# Reading mutations in a minibinder against a restriction enzyme R protein domain

The target is a Bacteroidota protein containing a type I restriction enzyme R protein N-terminal domain. Its site spans an extended, proline-rich N-terminal segment, nearby strands and loops, and a helix bearing a tryptophan.

Target sequence: MIPVRYPPPDFRIETRNGQPCIFDPLRKKWLVLQEEEWIRQNFIQYLLKEMHYPRDLIALEKEIKLGPLRKRFDILVFDPQHQPWMLIECKAPQVPLSDAVFSQVLRYHITLPARYLIITNGNATMGWEKENNQLREIELLPEFFADH

The binder is a 93-residue helical miniprotein that meets this site with its second and third helices.

Starting binder: MTYAEYVALQMQELIDILENEDYGDNVYLQSYAQNLKLQIGKQLGKHEKQVKEAKTDEEKDKIARDALVIANFFQKMVGELMADVAAVKAAAQ

Predicted structure:
Amino acid sequence: MIPVRYPPPDFRIETRNGQPCIFDPLRKKWLVLQEEEWIRQNFIQYLLKEMHYPRDLIALEKEIKLGPLRKRFDILVFDPQHQPWMLIECKAPQVPLSDAVFSQVLRYHITLPARYLIITNGNATMGWEKENNQLREIELLPEFFADH
Amino acid sequence: MTYAEYVALQMQELIDILENEDYGDNVYLQSYAQNLKLQIGKQLGKHEKQVKEAKTDEEKDKIARDALVIANFFQKMVGELMADVAAVKAAAQ
Repeated sequence: MIPVRYPPPDFRIETRNGQPCIFDPLRKKWLVLQEEEWIRQNFIQYLLKEMHYPRDLIALEKEIKLGPLRKRFDILVFDPQHQPWMLIECKAPQVPLSDAVFSQVLRYHITLPARYLIITNGNATMGWEKENNQLREIELLPEFFADH
Repeated sequence: MTYAEYVALQMQELIDILENEDYGDNVYLQSYAQNLKLQIGKQLGKHEKQVKEAKTDEEKDKIARDALVIANFFQKMVGELMADVAAVKAAAQ
């Protein structure tokens, strides 16, 4: 399990058209606030404020070609050469990570174009590094700038 | 009690539930609960400021209705967390 300490919340949350909405600062638009969106927005703030990942290298709900298939990931972090580096899936809080995590990881193992795969439901986070075509579970999110 | 006061009490009750619950040694549940508590507190402060600045009962009613939508979302999130906490406690027996 990867320890995640969420930064103090600074979200814009308003009622719009009778629905709770949250402002997404990366895409600069209002989204309907649902459980998975709450998890996604908090994880983005963790990446930006605690892990200091570059904002311009984080994409949301980006589709990537995986061999003959196309897969949309919730959060995608690019390396400085604009290649996929980390893929992150956000789940609702009630989704247990044990079973869903293994099935999802195995499906992407051989075609994963990125070095890291992360899955979170908000209160638990798991991650793997792809090395030599094998997935190894990691205990910490990698630092984006290895020599700071 | 006014509608605006009812919504403020609902938000405060959620904060109290989160603050008074025993999470044991589960630092991840503690961090998630703290994040919910801080955000609900920010929403309560916004609500109280808006109600204080409102000029008419119609404005207060609109503020309360909008705030209730947000409060109900967080009530759902807190309820889900309390169910998870209860399940962890039951498994420890």

All structures and outcomes here come from computation, and none has been measured. Each variant is compared with the parent sequence, the best design up to that point.

## F74I

Can isoleucine stand in for Phe74 on helix 3? The variant is predicted to bind far worse. Phe74 rests against the target's Ile13 and Trp38, whereas Ile74 holds no lasting contact. Both are hydrophobic, so the ring's reach probably matters, and Phe74 stays.

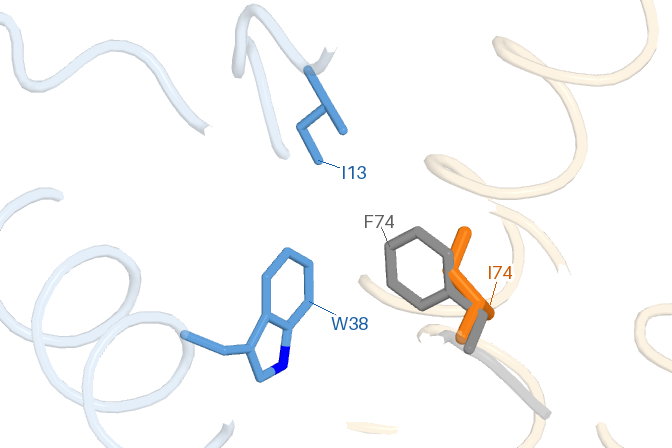
F74I beside target Ile13 and Trp38, with the old side chain gray, the new one orange and target residues blue. The close-ups each come from a single predicted structure, whose polar contacts are dashed; the description keeps to bonds found in a majority of the models.

## E80H+D84S

What happens when two acids on helix 3 are replaced? Binding becomes more likely, by the model, and both mutations are carried forward. Glu80 sits near the target's like-charged Glu35, while His80 hydrogen-bonds to it and lies against target Pro93 and Gln94. Ser84 hydrogen-bonds to target Asn123, which Asp84 only grazes. Less repulsion and the new bonds may all help, but the two mutations cannot be credited separately.

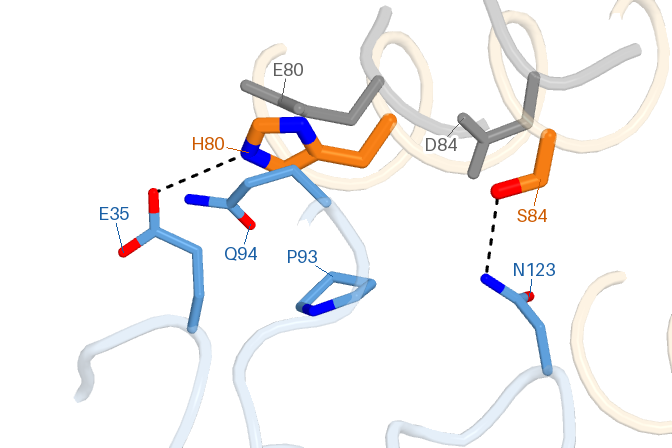
E80H+D84S with target Glu35, Pro93, Gln94 and Asn123.

## Q39W

How does tryptophan fare at position 39 on helix 2? Predicted binding is worse, so Gln39 remains. Trp39 keeps glutamine's contacts with target Pro9, Ile13 and Trp38 and adds Asp10 and Phe11, while binder Lys42 loses its salt bridge to target Asp10. The ring touches more but may be too bulky to settle comfortably.

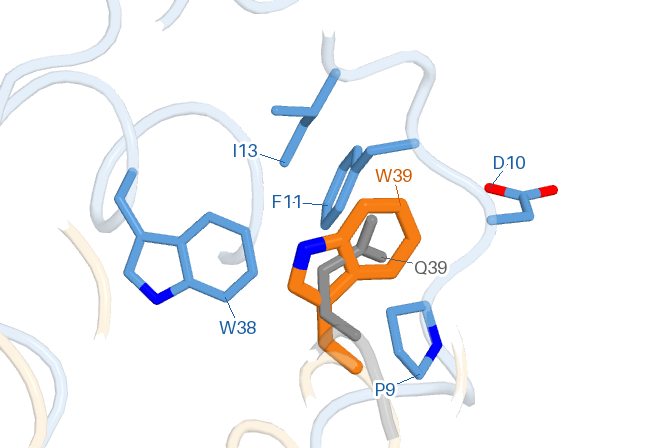
Q39W among target Pro9, Asp10, Phe11, Ile13 and Trp38.

## S84N

Are serine and asparagine interchangeable at position 84? By the model, the variant is less likely to bind, and Ser84 is retained. Both side chains hydrogen-bond to target Asn123, so the contacts leave the difference unexplained.

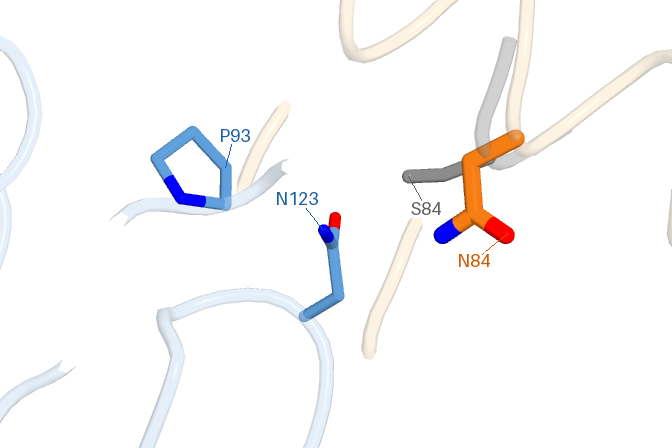
S84N near target Pro93 and Asn123.

## Y28Q

What does glutamine do in place of Tyr28, early in helix 2? This variant is predicted to bind better and becomes the parent sequence. Tyr28 leans on the target's Met1 and Pro3. Gln28 instead nestles against target Val4, Asn123 and Ala124, hydrogen-bonding to Tyr6, Thr125 and the backbone of Gly122 and Thr125. An amide both donates and accepts hydrogen bonds, which probably suits this polar spot.

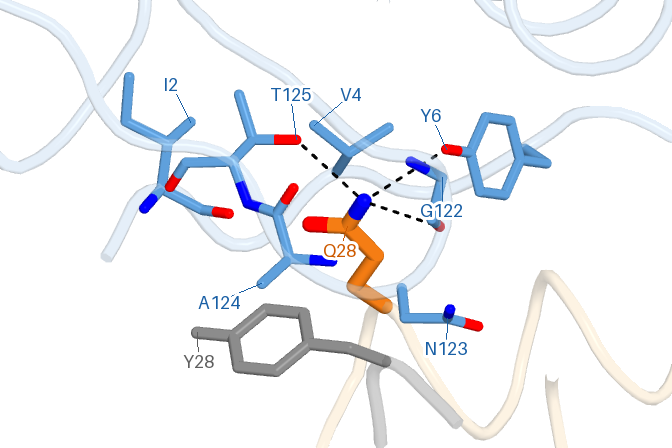
Y28Q with target Val4, Tyr6 and Gly122 through Thr125.

## K42W

Does exchanging Lys42 on helix 2 for tryptophan matter? Predicted binding is about the same, and the parent sequence stands. Lysine's hydrogen bond to the backbone of target Pro9 disappears, and Trp42 finds no stable partner, suggesting that the bond contributes little.

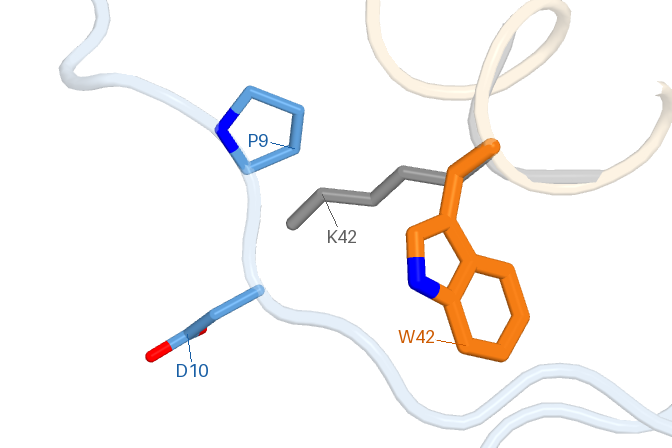
K42W near target Pro9 and Asp10.

## N35F+Q39W+H80N

What comes of two new aromatics on helix 2 and asparagine at position 80? The combination is less likely to bind, by the model, and is dropped. Phe35 spreads over target Tyr6, Phe11 and Trp38 but forfeits Asn35's hydrogen bonds to target Asn42 and the Pro7 backbone. Trp39 loses touch with target Trp38, and Asn80 with target Gln94. Q39W is a suspect, given its earlier result alone, though the others may contribute.

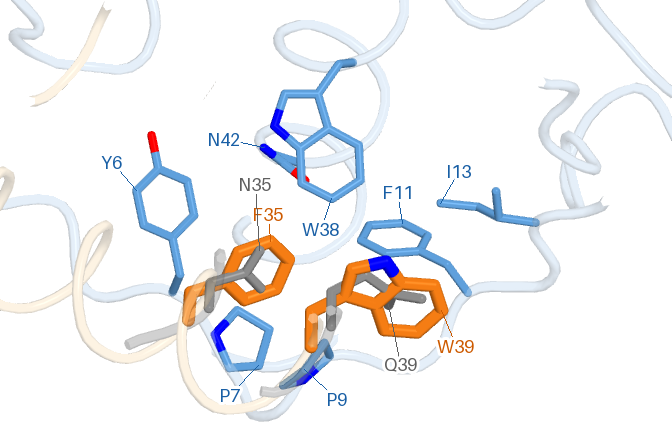
N35F+Q39W with target Tyr6, Pro9, Phe11, Trp38 and Asn42.

## Q28Y+L29N+S84D

What if positions 28 and 84 revert while Leu29 becomes asparagine? Predicted binding is far worse, and none of these mutations is kept. Asn29 and Asp84 both hydrogen-bond to target Asn123, but Tyr28 trades glutamine's whole network for contact with target Pro3. That loss plausibly accounts for part of the decline.

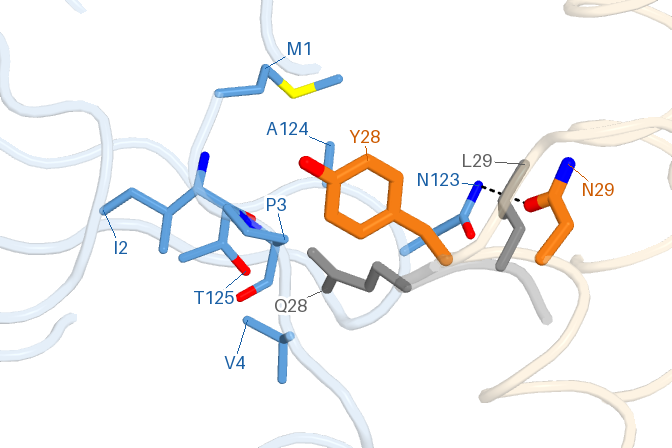
Q28Y+L29N with target Met1 through Val4 and Asn123 through Thr125.

## Y32W+I70F

How do larger side chains at positions 32 and 70, one on each contacting helix, perform? The pair is predicted to bind worse and is set aside. Trp32 gives up tyrosine's hydrogen bond to target Trp38, forms one to Asn123, and reaches Asn42 and Gly122. Phe70 adds target Thr15 and Pro20 to isoleucine's Ile13 and Glu14. Crowding is possible, but the contacts give no clear cause.

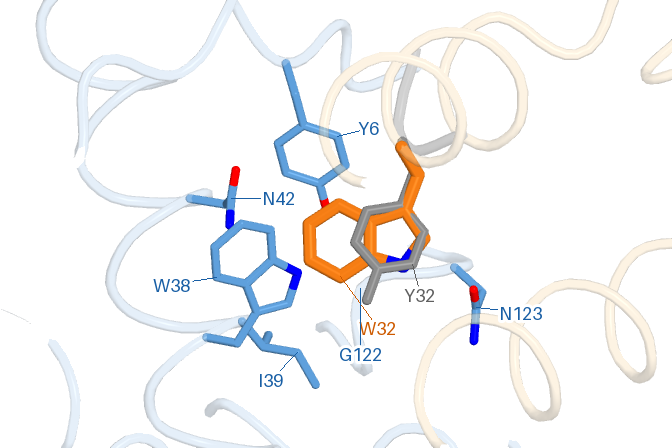
Y32W among target Tyr6, Trp38, Ile39, Asn42, Gly122 and Asn123.

## V27E+I70L+F73V

What follows from an acid at position 27 and two hydrophobic swaps on helix 3? The variant is about as likely to bind, by the model, so the parent sequence continues. Glu27 largely loses valine's hold on target Pro3 and Arg5. Val73 keeps target Pro20 and Leu33 but falls short of Gln34, Glu35 and Trp38, while Leu70 gains target Pro20. Gains and losses may offset each other.

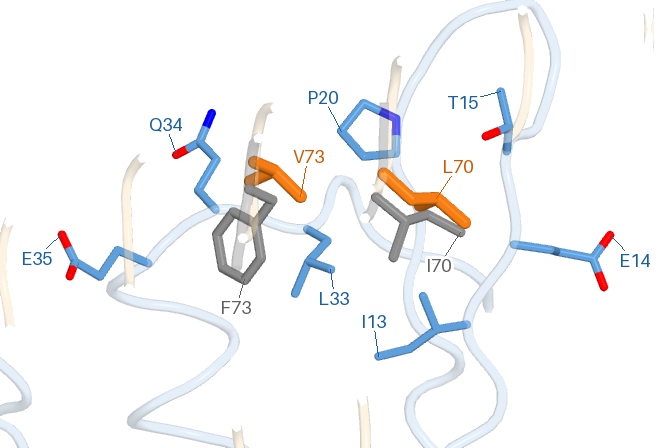
I70L+F73V with target Ile13, Glu14, Pro20, Leu33, Gln34 and Glu35.

## D66Y

Does tyrosine at position 66 on helix 3 make a difference? Predicted binding hardly moves, and Asp66 stays. Either residue touches target Thr15 and hydrogen-bonds to it through the binder's backbone, an interaction that needs no particular side chain.

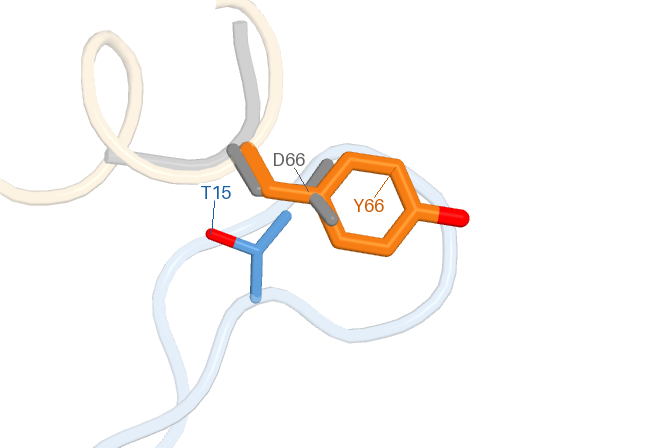
D66Y beside target Thr15.

## K42F

How does phenylalanine do at position 42? The variant is predicted to bind about as well and is not adopted. Like tryptophan, Phe42 loses the bond to the target's Pro9 backbone and makes no persistent contact, so a ring seems to offer nothing here.

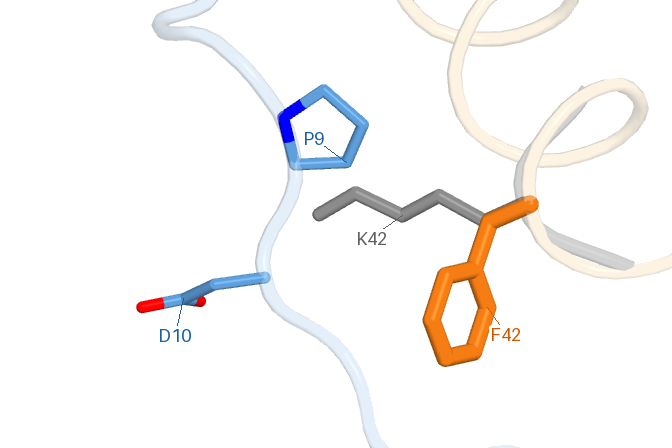
K42F near target Pro9 and Asp10.

## F73V+H80M

What about valine at position 73 with methionine at 80? The modelled likelihood of binding is essentially unchanged, and neither is kept. Val73 again touches only target Pro20 and Leu33, and Met80 retains target Gln94 but loses Pro93. Neither original ring appears essential, at least in this pairing.

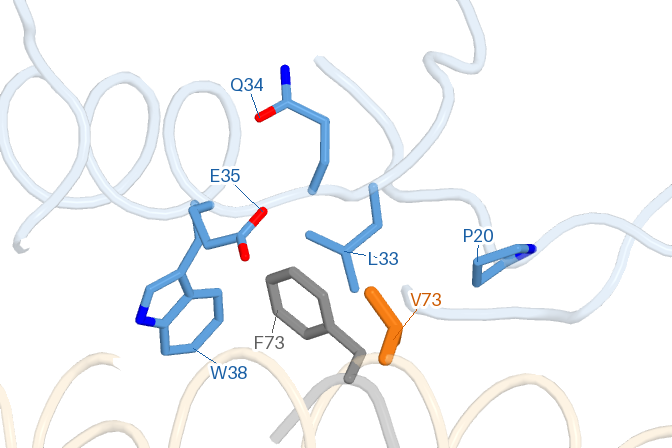
F73V with target Pro20, Leu33, Gln34, Glu35 and Trp38.

## N35Y+L38V+K76N

What results from enlarging Asn35 while shortening Leu38 and Lys76? Predicted binding stays roughly level, leaving the parent sequence in place. Tyr35 preserves the hydrogen bond to target Asn42 and adds contact with Tyr6, Phe11 and Trp38. Val38 still meets target Pro9, while Asn76 loses lysine's salt bridge to target Glu35. These effects may cancel, or each may be small.

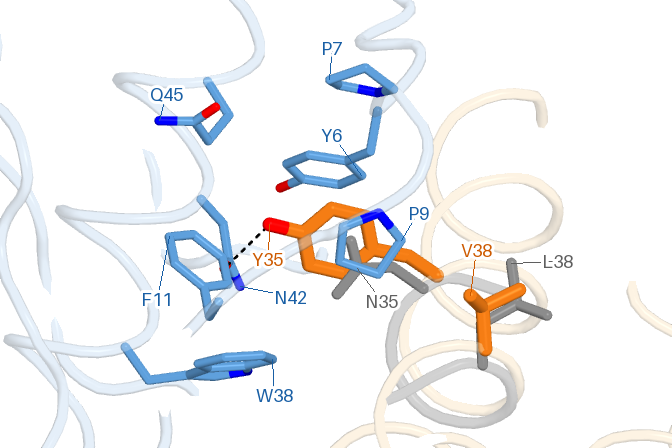
N35Y+L38V with target Tyr6, Pro7, Pro9, Phe11, Trp38 and Asn42.

## K76E

What does reversing the charge at position 76 do? By the model, binding is about as likely as before, and Lys76 remains. Glu76 loses the salt bridge to target Glu35 and has no steady partner. Salt bridges often yield little when water competes for the charges, which may apply here.

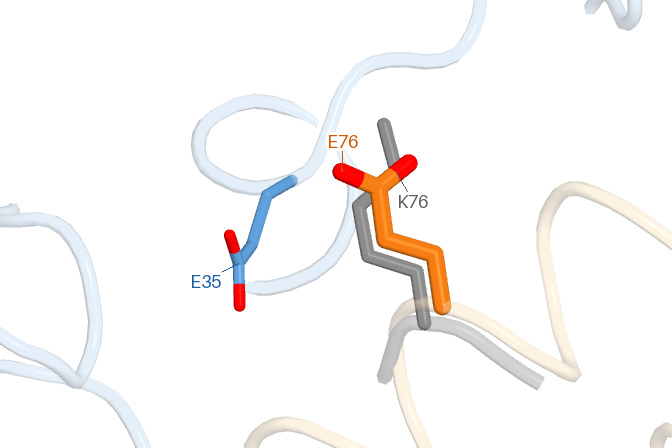
K76E near target Glu35.

## Q39S

How does serine compare with Gln39? It is predicted to bind similarly, so glutamine is retained. Ser39 only brushes target Pro9, Phe11 and Trp38 and no longer reaches Ile13. Taken with Q39W, this suggests that the position tolerates shrinking more readily than added bulk.

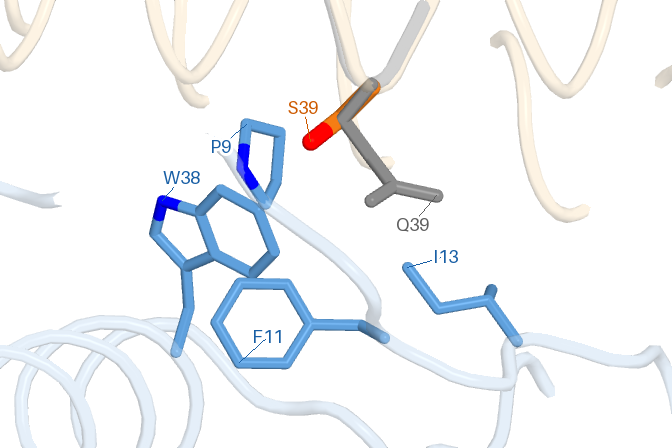
Q39S with target Pro9, Phe11, Ile13 and Trp38.

## Y6S+Y32V+Q43E

What happens when two binder tyrosines shrink and Gln43 becomes an acid? The variant is predicted to bind better, and all three mutations are carried forward. Binder position 6, on helix 1, makes no lasting target contact either way. Val32 keeps the target's Tyr6 but leaves Trp38 and Ile39, and Glu43 only skims target Ile13, where Gln43 rests. These reduced contacts do not explain the gain. A smaller residue at 32 might let the helix seat more easily, but no variant isolates it.

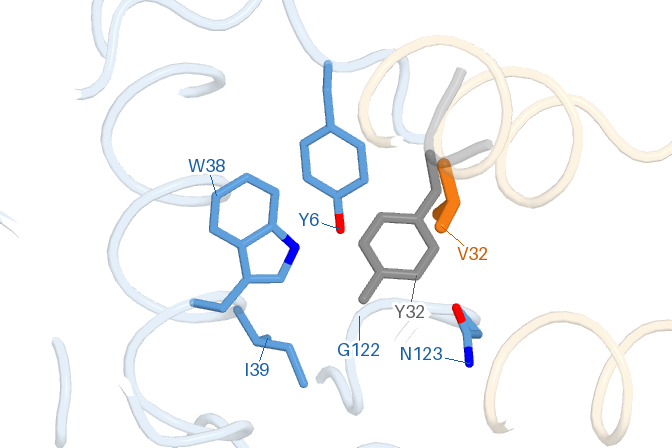
Y32V with target Tyr6, Trp38, Ile39, Gly122 and Asn123.

## What this target wants

The best design carries Y6S+Y28Q+Y32V+Q43E+E80H+D84S. It is predicted to bind far better than the start, with a confidently modelled interface.

Final binder: MTYAESVALQMQELIDILENEDYGDNVQLQSVAQNLKLQIGKELGKHEKQVKEAKTDEEKDKIARDALVIANFFQKMVGHLMASVAAVKAAAQ

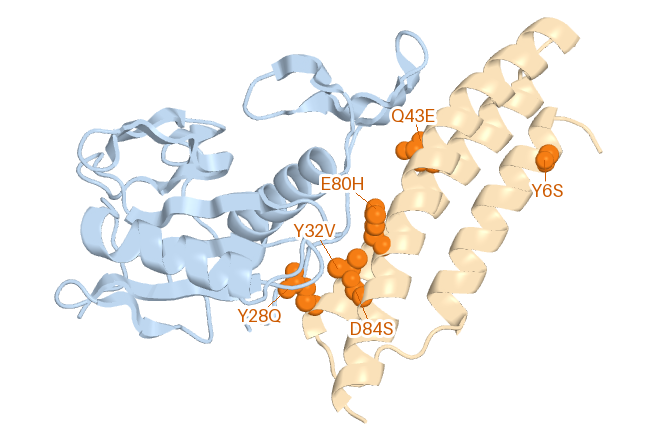
The final complex, with the target pale blue, the binder pale orange and side chains that differ from the start as orange spheres.

The predictions most clearly favor phenylalanine at binder position 74, against target Ile13 and Trp38, and glutamine at 28, hydrogen-bonded to target Tyr6, Gly122 and Thr125. They also favor a small serine at 84 beside target Asn123, together with a non-acidic residue such as histidine at 80 near target Glu35. Valine at 32 is favored in the company of Y6S+Q43E.

Binder positions 42, 66 and 76 accept the replacements tried, and 73 accepts valine in combinations. The predictions argue against isoleucine at 74, tyrosine at 28, asparagine at 84, tryptophan at 39, and enlarging 32 and 70 together. On this surface, they reward well-matched side chains more consistently than sheer extra contact.